The target was a T9SS type A sorting domain-containing protein from the Bacteroidota/Chlorobiota group: MTACDSQQQQDEFVSSASDTPSGFVRTDSNGAIVDDDKDDWRIAPIYGGKVRLDPPYPNPATVDFVTIPVTILEFNSIQGGLSLRARDASGNLRTLDDILDSSDPGAYIFRFSPALLARTGLIRLFIFDRLGELVSYGDLMVE

The starting design was a 65-residue minibinder: NLTEEERLERLRRFYKYAIGVLLENAKRWTEGEYRVARRNLIKAAAEYGEVPEEFAERVYEEVLQ

The predicted pose of the binder on its target:
Amino acid sequence: MTACDSQQQQDEFVSSASDTPSGFVRTDSNGAIVDDDKDDWRIAPIYGGKVRLDPPYPNPATVDFVTIPVTILEFNSIQGGLSLRARDASGNLRTLDDILDSSDPGAYIFRFSPALLARTGLIRLFIFDRLGELVSYGDLMVE
Amino acid sequence: NLTEEERLERLRRFYKYAIGVLLENAKRWTEGEYRVARRNLIKAAAEYGEVPEEFAERVYEEVLQ
């Protein structure tokens, strides 16, 4: 099992992304954390040291754009970009925004309108790489 | 374990590319988005380099020149 520890941790991370949302990181419109939730927006074990996320802001979201800051730490660490997605009412994953060129270290953002979610309440969002591997997940409160 | 000089060189290499990416992407961002992203880049660099945030900020300014 030691030879597969990071993949086992990744599988557990992916499994936990299916849990029912129970909280969120509250942030203001300047990106400051007002009330933290350490279980949200963690980086998948296989991407440790390669990607850093900051929580979406503002959270709760209303009518303005939501921003999720992403920092890429190493060259070629993200295979072909990143996709931010959420499930629609039918349970299908729908893309909210893409970062199409993330091969270089640096600062990137996701930016999307909460109107794309077409509902209110606590909604789980997912970040995937190009190959469909889960990079992170967390919750947005839409008001 | 990295020496101080090795950490400094890692930061310089990271910033050489990362500041360029930040400035290019910031052309499409609001001033607020740029400000948050810059601070987050410096925080990330500090974590990546295992150095204090103030040190990572000084290296940022050095490379920007």
């Amino acid at each position: 099992m030691t030879a597969c520890d990071s993949q086992q941790q990744q599988d557990e991370f992916v499994s936990s992304a299916s849990d029912t949302p129970s909280g969120f990181v509250r942030t203001d419109s300047n990106g400051a954390i007002v009330d933290d939730d350490k279980d949200d927006w963690r980086i998948a074990p296989i991407y440790g040291g390669k990607v850093r996320l900051d929580p979406p802001y503002p959270n709760p979201a209303t009518v303005d754009f939501v921003t999720i800051p992403v920092t890429i730490l190493e060259f070629n660490s993200i295979q072909g970009g990143l996709s931010l997605r959420a499930r629609d009412a039918s349970g299908n994953l729908r893309t909210l925004d893409d970062i199409l060129d993330s091969s270089d270290p640096g600062a990137y953002i996701f930016r999307f309108s909460p109107a794309l979610l077409a509902r209110t309440g606590l909604i789980r969002l997912f970040i995937f790489d190009r190959l469909g591997e889960l990079v992170s997940y967390g919750d947005l409160m839409v008001e | 374990n990295l020496t101080e000089e090795e950490r400094l060189e890692r930061l310089r290499r990271f910033y050489k590319y990362a500041i360029g990416v930040l400035l290019e992407n910031a052309k499409r961002w609001t001033e607020g988005e740029y400000r948050v992203a810059r601070r987050n880049l410096i925080k990330a660099a500090a974590e990546y380099g295992e150095v204090p945030e103030e040190f990572a900020e000084r290296v940022y300014e050095e490379v920007l020149q």

The site spanned the target's strand residues G106 to I109, R111, T67, P69, T71, R52 and D54, along with neighboring loops. From the binder's first helix, F14, Y17, V21 and L22 lay against the target around L73, F75 and P105 to Y108, while N25 hydrogen-bonded to the backbone of target A107. Binder W29, in a loop, covered target A107 to I109. On the binder's second helix, N40 hydrogen-bonded to target D54, and E33 and E47 formed salt bridges with target R111 and R52, respectively.

All structures and outcomes here were computed, by predicting each complex and assessing its interface, and none was measured. Each trial changed the best design so far, called the parent, and was compared with it.

Applied to the starting design in trial 1, V21T strongly favored predicted binding. The binder's valine had rested against target G106 and Y108. Threonine kept those contacts and added both packing and a backbone hydrogen bond with target P105. It has nearly valine's shape, with a hydroxyl replacing one methyl, so it probably satisfied an exposed backbone group without spoiling the fit. This variant became the parent.

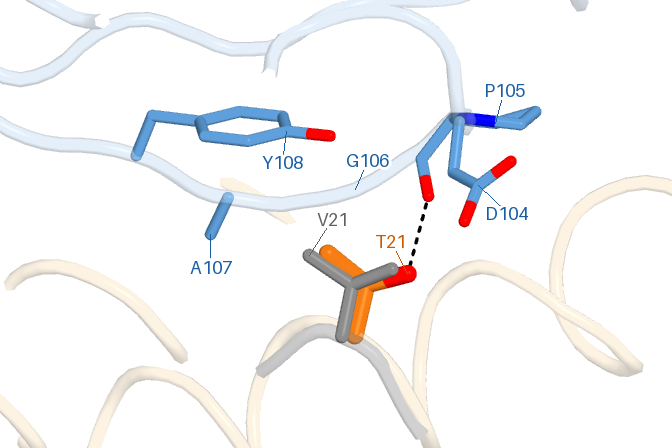
V21T near target P105, G106 and Y108, with the old side chain in gray, the new one in orange and target residues in blue. Throughout, dashed lines are the polar contacts of just the one model drawn; only those that persist from model to model count as bonds in the text.

Trial 2 made N40K, and the predicted call was better. The binder's asparagine had hydrogen-bonded to target R52 and D54. Lysine gave up the R52 bond but formed a salt bridge with D54, lay against target P69 and reached the backbone of target G31 with a hydrogen bond. Binder V36 also picked up target N30. The longer side chain plausibly helped by spanning more of the site. N40K was carried forward.

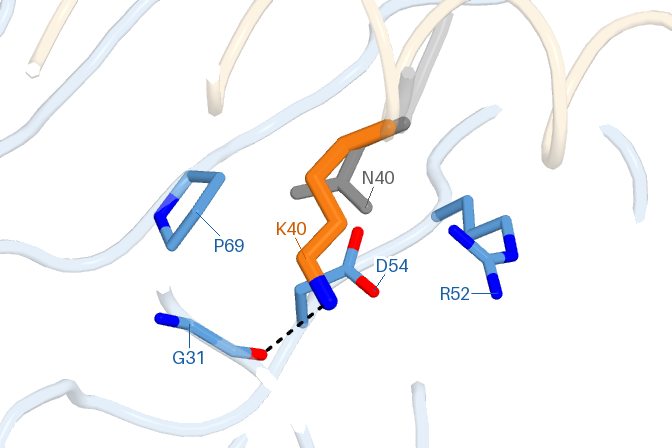
N40K with target G31, R52, D54 and P69.

With A18L+E33I+K43H in trial 3, predicted binding got far worse, and no reliable bound arrangement emerged. In the parent, binder A18 had only grazed target P105 to A107, E33 had paired with target R111, and K43 had sat near the like-charged target R52. Crowding at 18 or losing the salt bridge could have mattered, but the changes could not be separated. The parent stayed.

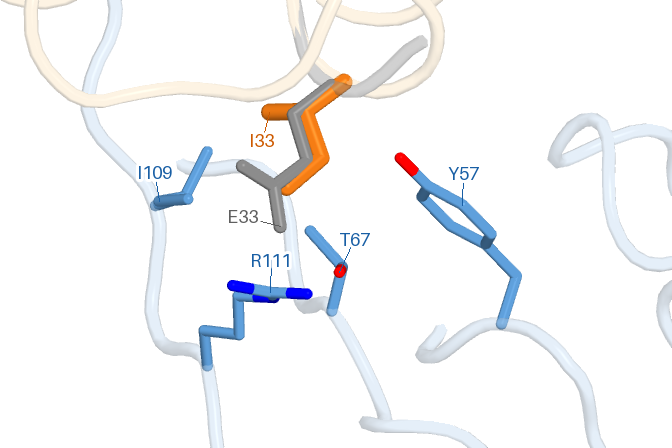
E33I with target T67, I109 and R111.

In trial 4, N1S was essentially neutral for predicted binding. Neither residue at the binder's N-terminus made lasting contact with the target. A hydrogen bond appeared between binder R39 and the backbone of target N30 without evident benefit, and the change was not kept.

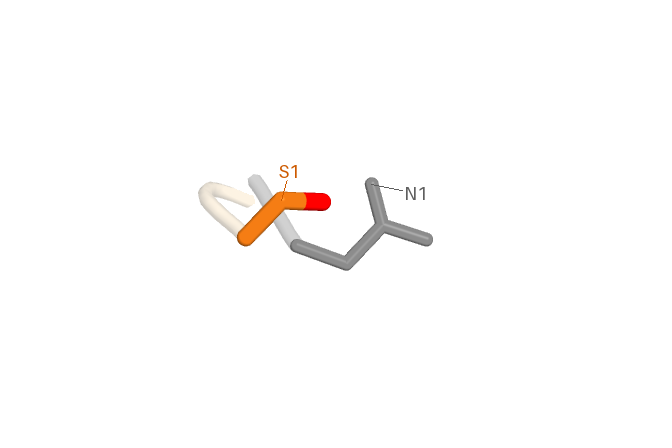
N1S, with no target residue close enough to be drawn.

For A18F+R28T+K43D in trial 5, the computed call was far worse. The binder could not be placed with confidence, so there were no new contacts to read. Aspartate at 43 might have been expected to suit target R52, but it came with a bulky ring at 18 and the replacement of binder R28, which had made a backbone hydrogen bond with target R111. No single change could be blamed, and all were dropped.

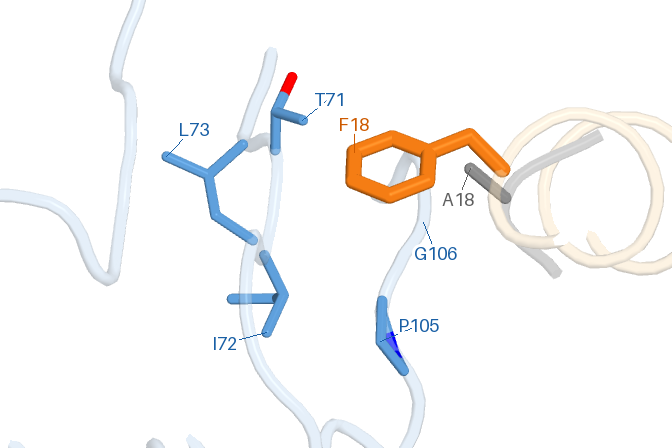
A18F with target L73, P105 and G106.

When it came to R28Q+A37Y+L41S in trial 6, modelled binding got much worse, and the binder's placement was uncertain. Binder A37 had just brushed target A107 and I109, and L41 had covered target G106. Tyrosine may have been too large, or serine too small and polar, though the R28 change could also have contributed. The parent was retained.

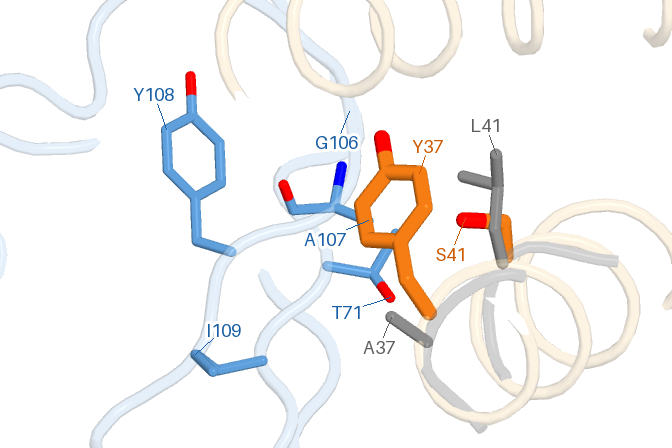
A37Y and L41S, laid onto the parent's pose, with target G106, A107 and I109.

Applied to the parent in trial 7, E33H strongly disfavored predicted binding. The binder's glutamate had touched target I109 and formed a salt bridge with R111. Histidine still touched R111 and found a hydrogen bond to target T67, but the salt bridge and I109 contact vanished, as did binder V36's contact with target N30. A mostly neutral ring was probably a poor substitute for a carboxylate beside arginine. E33 stayed.

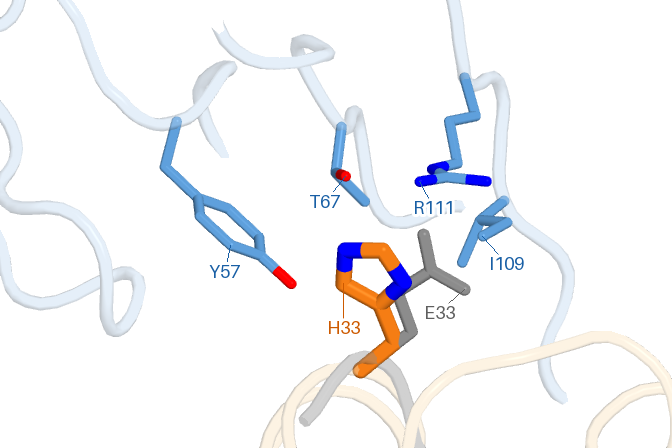
E33H with target T67, I109 and R111.

Trial 8 made Y17T+G49F+L64A, and the predicted call was better. Binder Y17 had leaned on target F75, whereas threonine only skimmed D104 and P105. Binder positions 49 and 64 had no persistent target contact before or after. The gains lay elsewhere: binder Y48 now touched the target's own G49 and hydrogen-bonded to target E74, while binder A44 met target R52. The second helix may have settled differently, but no individual change could take the credit. All three entered the new parent.

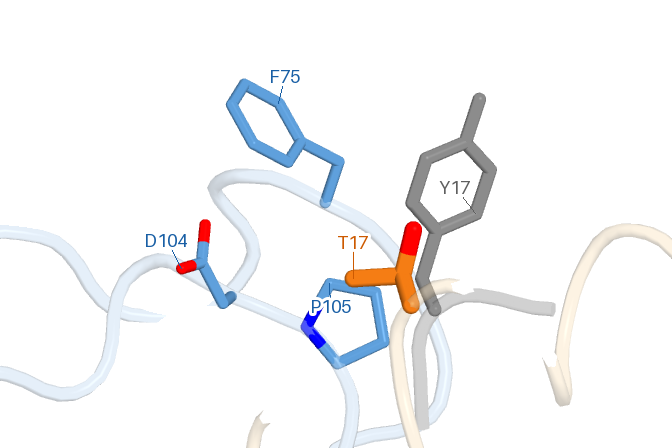
Y17T with target F75, D104 and P105.

With L41Y in trial 9, predicted binding got far worse. The binder's leucine had sat on target G106, and tyrosine extended to target T71 and A107 as well, while binder A18 came against target P105. The added contacts did not explain the loss. One possibility was that the rigid ring and its hydroxyl fitted poorly in a space suited to leucine. L41 was retained.

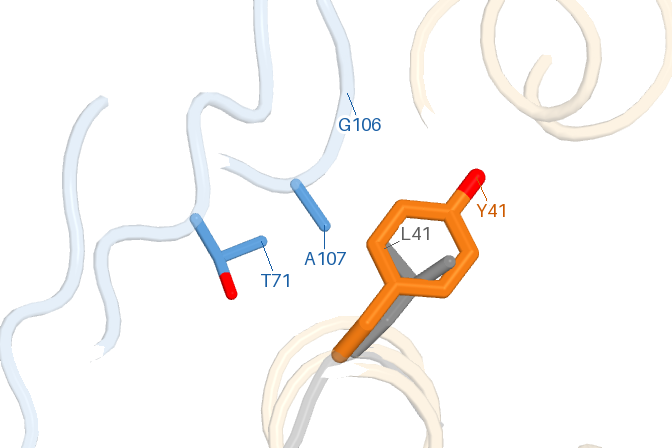
L41Y with target T71, G106 and A107.

In trial 10, V36A strongly disfavored modelled binding. The binder's valine had nestled against target N30 and Y57, but alanine scarcely reached Y57. Binder K40 also lost its hydrogen bond to target G31, and binder A44 its contact with target R52. Removing valine's methyl groups probably left the second helix without a hydrophobic support, so the parent stayed.

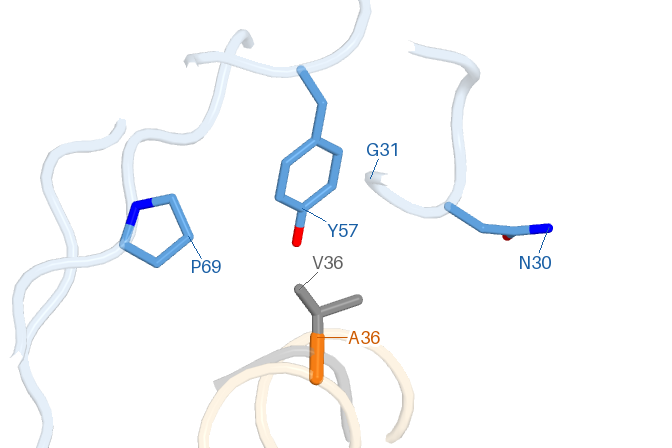
V36A with target N30 and Y57.

For N25V in trial 11, the computed call was far worse. Valine touched target I109 but could not reproduce asparagine's hydrogen bond to the backbone of target A107. Binder R28, W29 and K40 also lost contacts with target R111, A107 and G31, respectively. Backbone groups along a strand need polar partners when covered, and the asparagine probably supplied one while positioning its neighbors. It was kept.

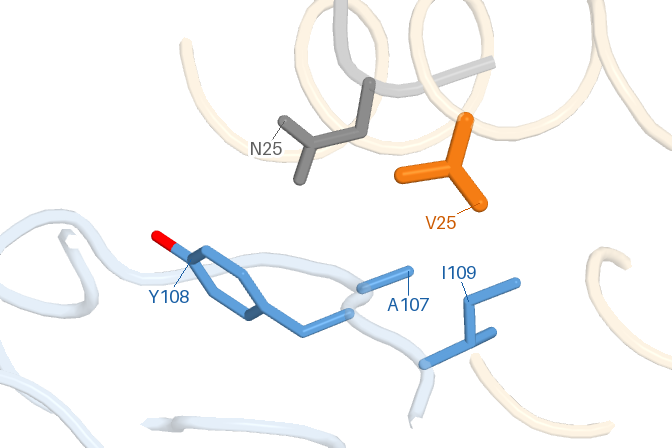
N25V with target A107, Y108 and I109.

When it came to A18G in trial 12, predicted binding stayed about where it was. Glycine, like alanine, made only glancing contact with target P105 to A107, and binder L41 gained target A107. The methyl group apparently contributed little. This fitted the idea that position 18 suited small residues, although larger ones had been tried only in combinations. The parent was unchanged.

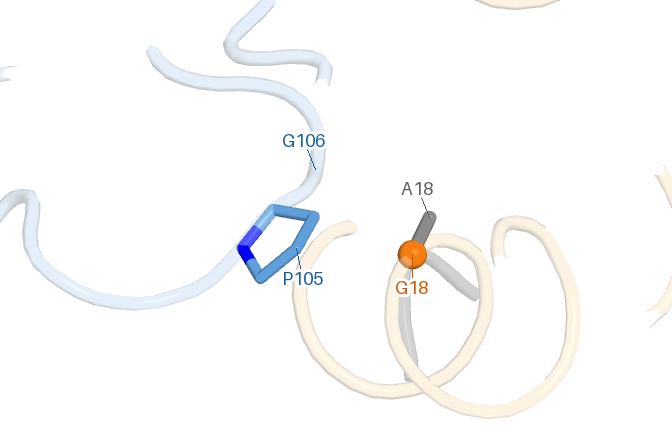
A18G with target P105 and G106.

Applied to the parent in trial 13, T21S+R28K+A37M disfavored predicted binding. The binder's serine kept the hydrogen bond to target P105 but lost threonine's packing against P105, G106 and Y108. Lysine preserved the backbone bond with target R111, and methionine spread onto target P69, A107 and I109, while binder K40 lost its bond to target G31. Either the missing methyl at 21 or the bulk at 37 might have been costly, but neither was isolated. The variant was set aside.

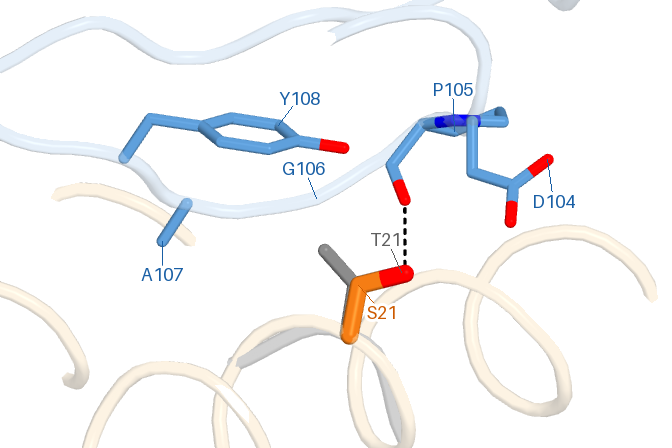
T21S with target P105, G106 and Y108.

Trial 14 made A44D, and the predicted call was no real difference. The binder's aspartate kept alanine's contacts with target R52 and T71 and added a hydrogen bond to T71. Elsewhere, binder E33 bonded to target T67 and K40 shifted toward target L53 and V70, while contacts with target N30, G31 and G49 disappeared. Gains and losses may have cancelled, and A44 stayed.

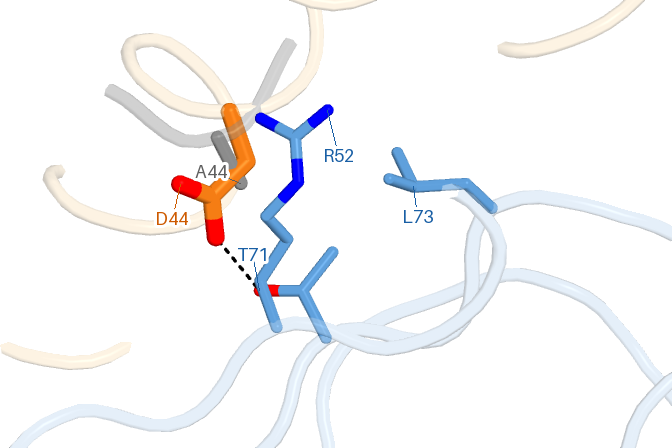
A44D with target R52 and T71.

With E47D in trial 15, modelled binding remained much as it was. Both of these binder residues formed a salt bridge with target R52, whose flexible side chain could presumably accommodate the shorter acid. The parent kept its glutamate.

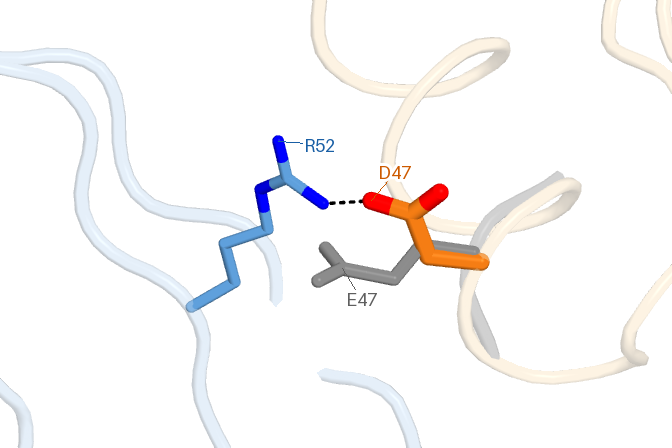
E47D with target R52.

In trial 16, K40Y was roughly neutral for predicted binding. Like the binder's lysine, tyrosine hydrogen-bonded to the backbone of target G31 and lay against D54 and P69. The salt bridge with D54 went, as did binder V36's contact with target N30. This suggested that reach and a polar tip mattered more here than positive charge. K40 was retained.

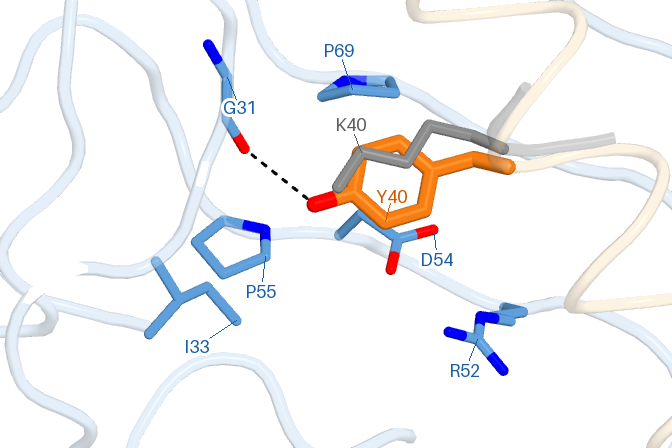
K40Y with target G31, D54 and P69.

The best design overall came from trial 8 and carried Y17T+V21T+N40K+G49F+L64A. It had a confidently modelled interface and was predicted to bind far better than the start: NLTEEERLERLRRFYKTAIGTLLENAKRWTEGEYRVARRKLIKAAAEYFEVPEEFAERVYEEVAQ

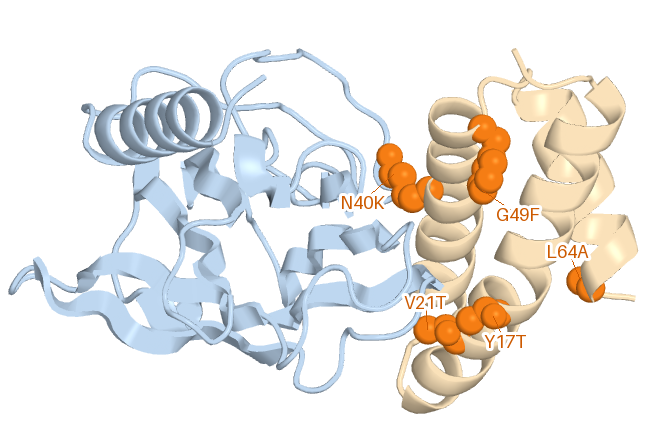
The whole final complex, with the target in pale blue, the binder in pale orange and side chains that differ from the start as orange spheres.

The predictions favored a binder that met the target's P105 to I109 stretch with compact polar side chains amid hydrophobic packing. Binder T21 offered both a hydroxyl and close packing, and N25 bonded to the backbone of target A107. Around them lay binder F14, L22 and W29, which were never varied. On the binder's second helix, the predictions favored an acid at 33 facing target R111, valine at 36 against Y57, leucine at 41 over G106, and a long, polar-tipped residue at 40 reaching P69 and G31. Either acid served at binder position 47 opposite target R52, and Y48 extended the interface to target E74.

The predictions argued against valine at binder position 21 or 25, histidine at 33, alanine at 36 and tyrosine at 41. Bulk at 18 or 37 was also suspect, though only on the evidence of combined changes. Extra contacts alone did not ensure better predicted binding, and the target appeared to favor side chains matched in size and polarity to the surface they covered.